Student: What surface does this binder cover on its target, a cysteine-rich CPCC domain protein from Gammaproteobacteria?
Target: MVKDNKIMDRFVSMEKHGCPICGYSDITVLDDFNLTTYEICECCGSESGVEYDQYSTPEAITKVRNEWVVEKRCEWWGDKSSIPKDWVPYSQMKSAGIKVPNRD
Starting binder: GSKKRRREEKRLLREERMEFIEAFAEALKDASEEEVIEIVREMLKNAKGKTAIKFLMHVFIKVIASKYGPDVAKELRAEIKEMMRKLARRLQ

Tutor: An acidic face with exposed aromatics. Binder helix 1 lies along target Tyr38, Glu47 and Trp77, while helices 3 and 4 meet the loop bearing Phe33. All structures and binding changes here are computed, not measured.

Student: What do the substitutions E33P and K81I do?

Tutor: They are predicted to be tolerated, with no real change, so the start remains the parent. Binder position 33 makes no lasting contact, and Ile81 rests on target Tyr55 as lysine does.

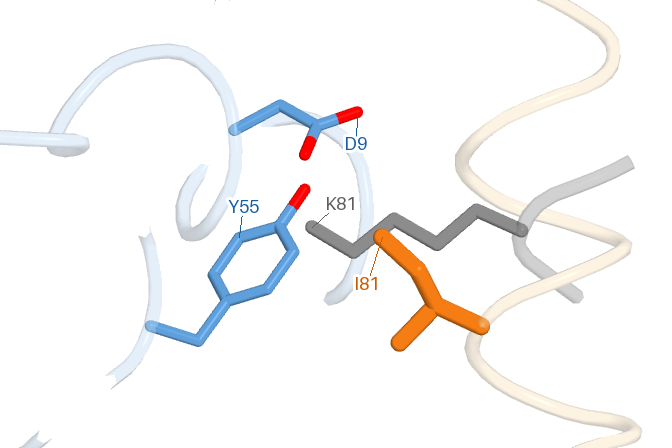
K81I near target Asp9 and Tyr55, with the old side chain gray, the new orange and the target blue. The close-ups each come from a single predicted structure, whose polar contacts are dashed; the text follows the consensus of the predictions, so the two can differ.

Student: And M18I with R77E?

Tutor: Predicted binding is about the same, and the parent stays. Isoleucine preserves methionine's hydrophobic contact with target Tyr38. Binder position 77 only grazes target Phe33 and Asn34 with either charge.

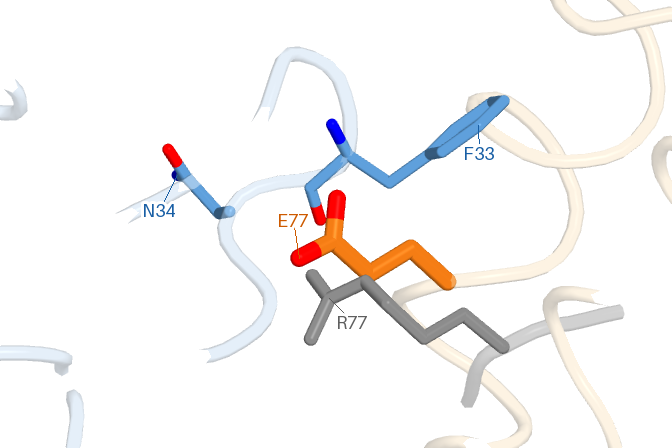
R77E near target Phe33 and Asn34.

Student: What about E19K, M57K, K74P and L76M?

Tutor: This variant is predicted to bind more tightly and becomes the parent. None of the new residues touches the target steadily. Target Phe33 trades binder Pro70 and Lys74 for Ile80 and Lys81, although Lys81 now nears target Lys16. Repacking around the ring may help, but no single substitution can be credited.

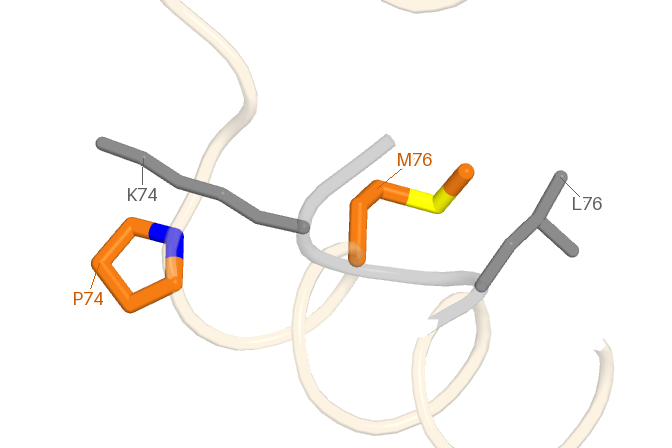
K74P and L76M, with the old binder overlaid on the new pose.

Student: K54V and K62R?

Tutor: They are predicted to weaken binding. Valine cannot keep Lys54's salt bridge to target Asp53, though binder Lys57 takes it up. Arg62 still pairs with target Asp31 but leaves Leu35. The binder shifts, pulling Ile80 and Lys81 off target Phe33.

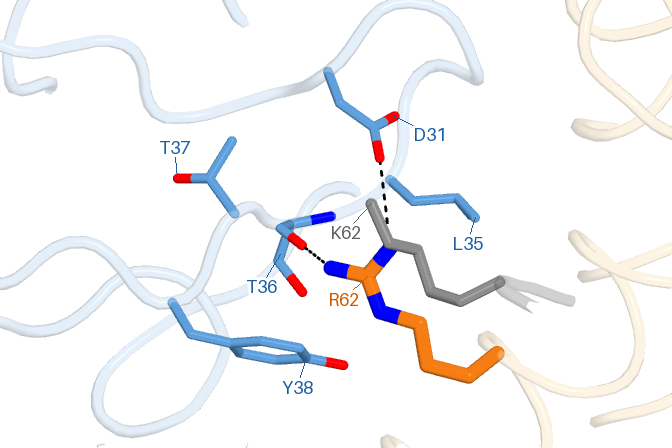
K62R among target Asp31, Leu35 and Tyr38.

Student: R14D with R77H?

Tutor: The variant is far less likely to bind, by the model, and has no reliable placement. In the parent, Arg14 hydrogen-bonds to target Tyr38's backbone and lies against Tyr38, Ile40 and Glu47. A short, negative aspartate seems ill suited there, while binder Arg77 has little contact to lose.

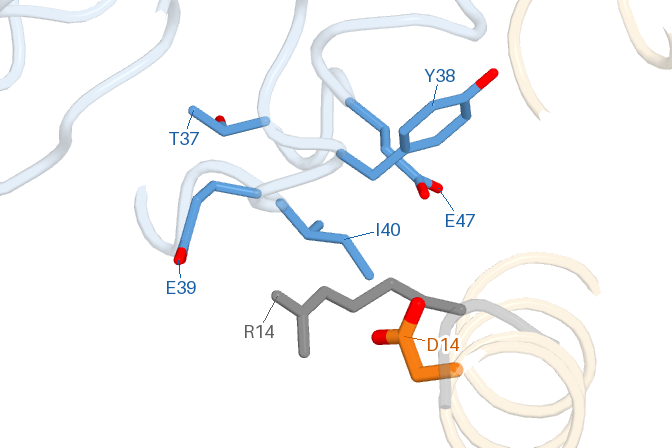
R14D on the parent's pose, near target Tyr38, Ile40 and Glu47.

Student: How do K3L, R7Y, R14L and F55V fare?

Tutor: They are predicted to be severely damaging, leaving the pose uncertain. They remove Lys3's salt bridge to target Glu75, Arg7's to Asp79, and the side chains of Arg14 and Phe55 from target Tyr38. Any of these losses could matter.

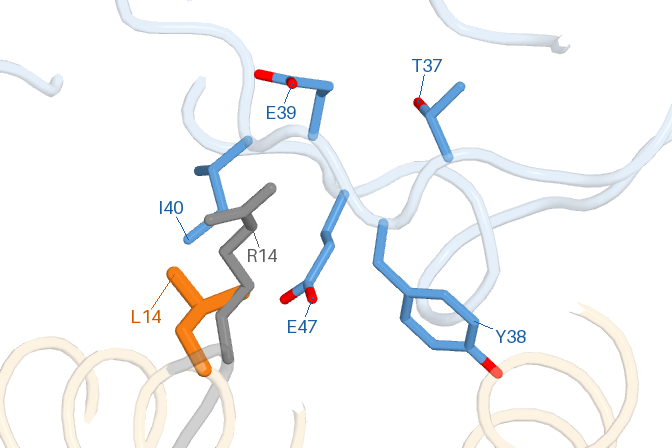
R14L on the parent's pose, near target Tyr38, Ile40 and Glu47.

Student: R17V and M18Y?

Tutor: Predicted binding is much weaker, with no dependable pose. Both parent residues lean on target Tyr38, and Arg17 also pairs with Glu47. Valine cannot supply that charge, and tyrosine may be too bulky where isoleucine is tolerated.

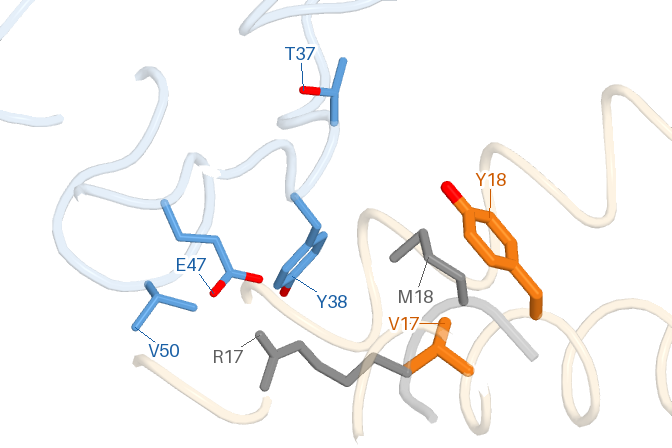
R17V and M18Y on the parent's pose, near target Tyr38 and Glu47.

Student: What happens with H58P and A65R?

Tutor: The model makes binding far less likely and cannot settle the complex. Binder His58 sits against target Leu35, Thr36 and Tyr38, and Ala65 against Phe33. Proline may disrupt helix 3, and arginine may crowd Phe33.

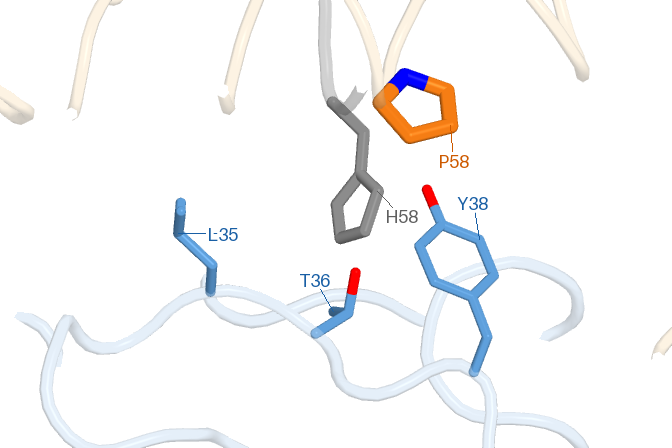
H58P near target Leu35, Thr36 and Tyr38.

Student: R7K and I80L?

Tutor: This pair is predicted to bind more weakly. Lys7 holds target Trp77 but loses arginine's contact with Gly78 and salt bridge to Asp79, perhaps for lack of reach. Leu80 drops isoleucine's contact with target Phe33, so shape seems to matter even within a chemical class.

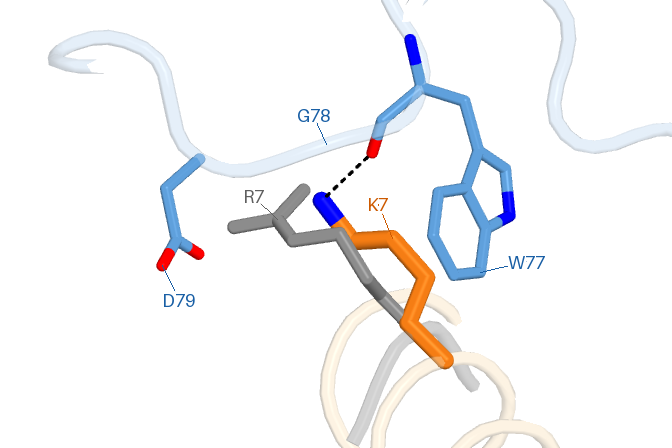
R7K beside target Trp77, Gly78 and Asp79.

Student: F55Y with M84Q?

Tutor: They are predicted to be damaging. Binder Tyr55 only brushes target Tyr38, where phenylalanine packs. Gln84 gives up methionine's contact with target Phe33, and Ile80 and Lys81 leave it too. Both substitutions add polarity where nonpolar surface probably fits better.

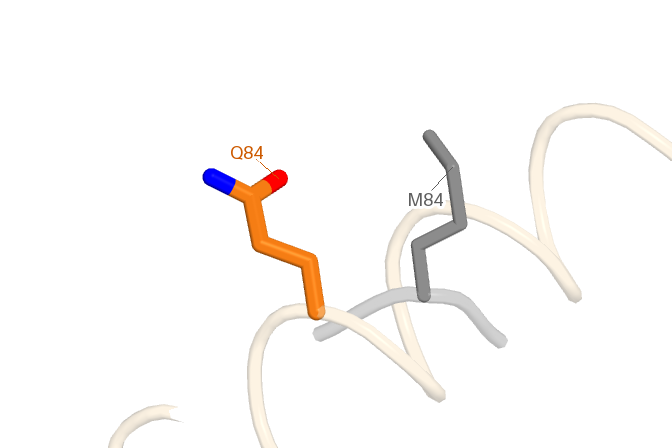
M84Q, with the old binder overlaid on the new pose.

Student: K54H and K81H?

Tutor: Weaker binding is predicted. His54 touches target Asp53 without lysine's salt bridge. His81 moves from packing on target Phe33 to bonding with its backbone and touching Asn34 and Leu35. The binder shifts, costing contacts at His58, Lys62 and Ile80.

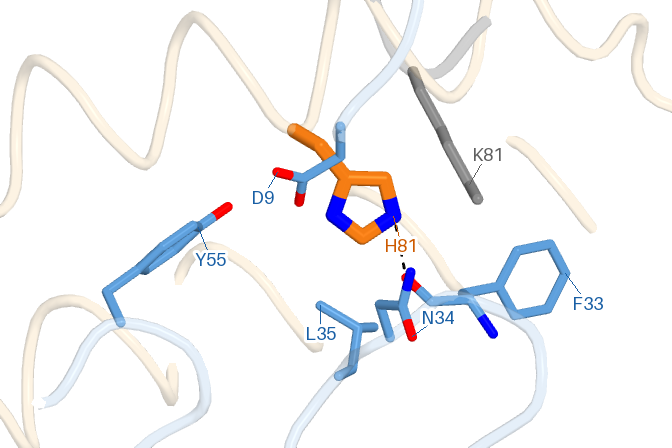
K81H near target Phe33, Asn34 and Leu35, with the old binder overlaid on the new pose.

Student: R11S and I61L?

Tutor: The variant is less likely to bind, by the model. Serine abandons Arg11's salt bridges to target Glu42 and Asp79 and its packing on Trp77. Leu61 keeps target Leu35 and adds Ile7, so the lost arginine is the likelier cause.

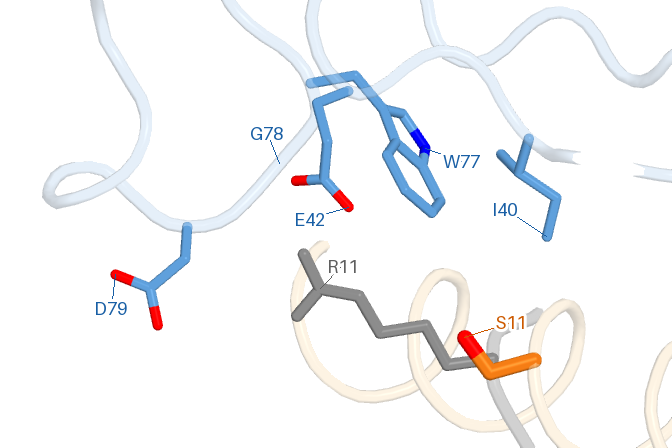
R11S near target Glu42, Trp77 and Asp79.

Student: R17W with K81V?

Tutor: They are predicted to weaken binding sharply, and no clear pose emerges. Tryptophan cannot replace Arg17's salt bridge to target Glu47, and valine removes Lys81's hydrogen bond to the target's Asp32 backbone. Both variants lacking Arg17 fare poorly, though neither isolates it.

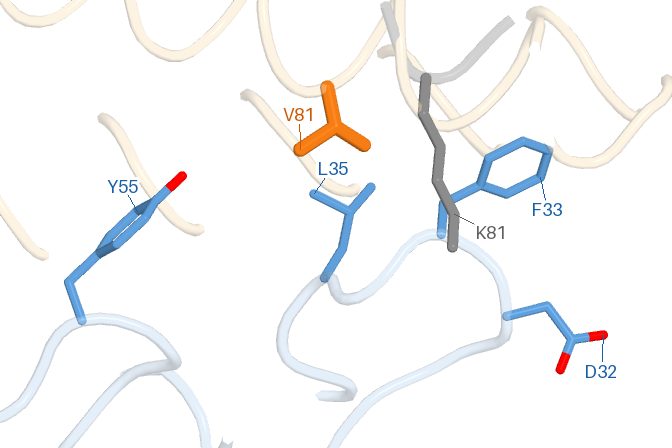
K81V on the parent's pose, near target Asp32 and Phe33.

Student: H58N and I61L?

Tutor: Together they are predicted to be advantageous, and this becomes the parent. Asn58 trades histidine's hydrogen bond to the target's Thr36 backbone for one to Tyr38, and binder Lys62 takes over Thr36. Leu61 stays on target Leu35, while binder Arg77 settles against Asp32 and Phe33. The smaller asparagine may let its neighbors fit better.

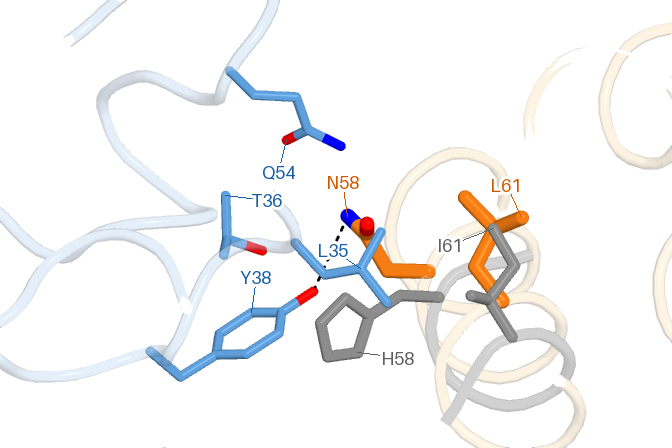
H58N and I61L near target Leu35, Thr36 and Tyr38.

Student: K3Y and K54F?

Tutor: This variant is predicted to bind much more weakly. Tyr3 loses lysine's salt bridge to target Glu75. Phe54 packs on target Gly49, Val50, Tyr52 and Asp53, more than lysine does in this parent, yet binder Arg77 leaves Asp32 and Phe33. The extra packing apparently cannot offset the losses.

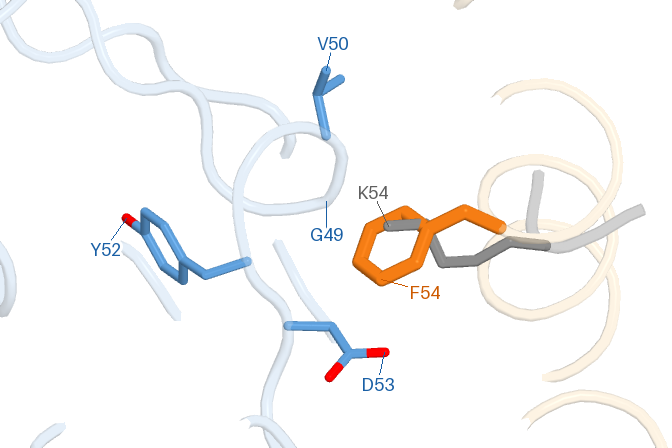
K54F against target Gly49, Val50, Tyr52 and Asp53.

Student: T51K and K81I?

Tutor: They are predicted to strengthen binding and are carried forward. Binder position 51 makes no steady contact either way. Ile81 keeps target Phe33 without lysine's like charge near Lys16. That relief may help here, whereas in the earlier, neutral K81I variant this position faces target Tyr55. Histidine and valine also remove the charge without a gain, but their partner substitutions cloud the comparison.

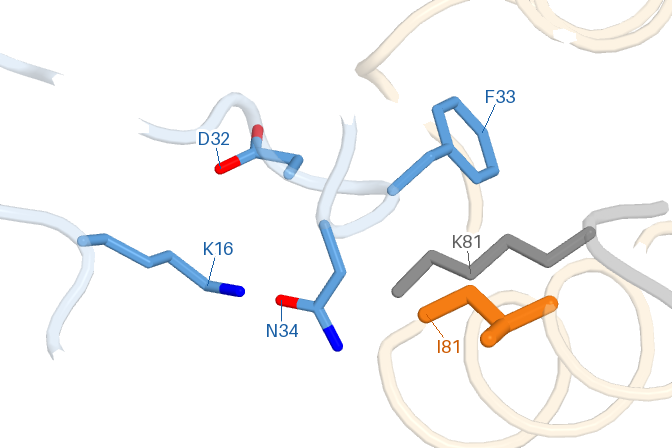
K81I near target Lys16 and Phe33.

Student: Which design is best overall?

Tutor: That last variant, predicted to bind far more tightly than the start. It carries E19K, T51K, M57K, H58N, I61L, K74P, L76M and K81I.
Final binder: GSKKRRREEKRLLREERMKFIEAFAEALKDASEEEVIEIVREMLKNAKGKKAIKFLKNVFLKVIASKYGPDVAPEMRAEIIEMMRKLARRLQ

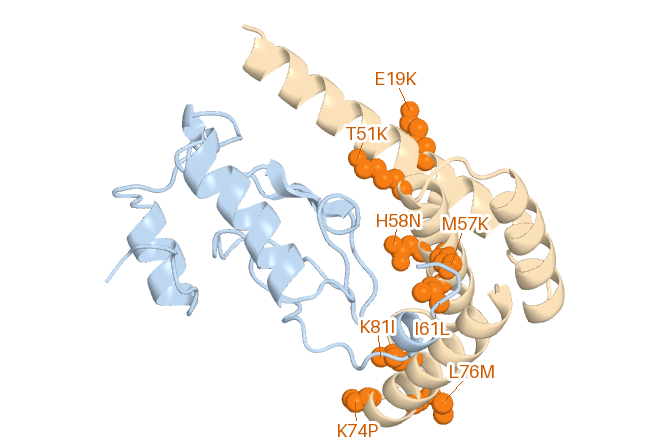
The final complex, target pale blue and binder pale orange, with changed side chains as orange spheres.

Student: What does this target want from a binder?

Tutor: The predictions favor long, positive side chains along binder helix 1: Lys3, Arg7, Lys10, Arg11, Arg14 and Arg17. These meet the target's acidic residues and pack against Trp77, Ile40 and Tyr38. Binder Lys54 and Lys62 add salt bridges to target Asp53 and Asp31.

Target Tyr38 suits nonpolar neighbors at binder positions 18, 21 and 55, plus a hydrogen bond from Asn58. Binder Leu61 covers target Leu35, while Ala65, Val72, Arg77, Ile80, Ile81 and Met84 surround Phe33.

Since substitutions come in groups, individual roles remain inferences. Still, the predictions argue against stripping helix 1 of its positive charges, replacing Lys54, putting proline at 58, or placing bulk at 65 or polarity at 55 and 84.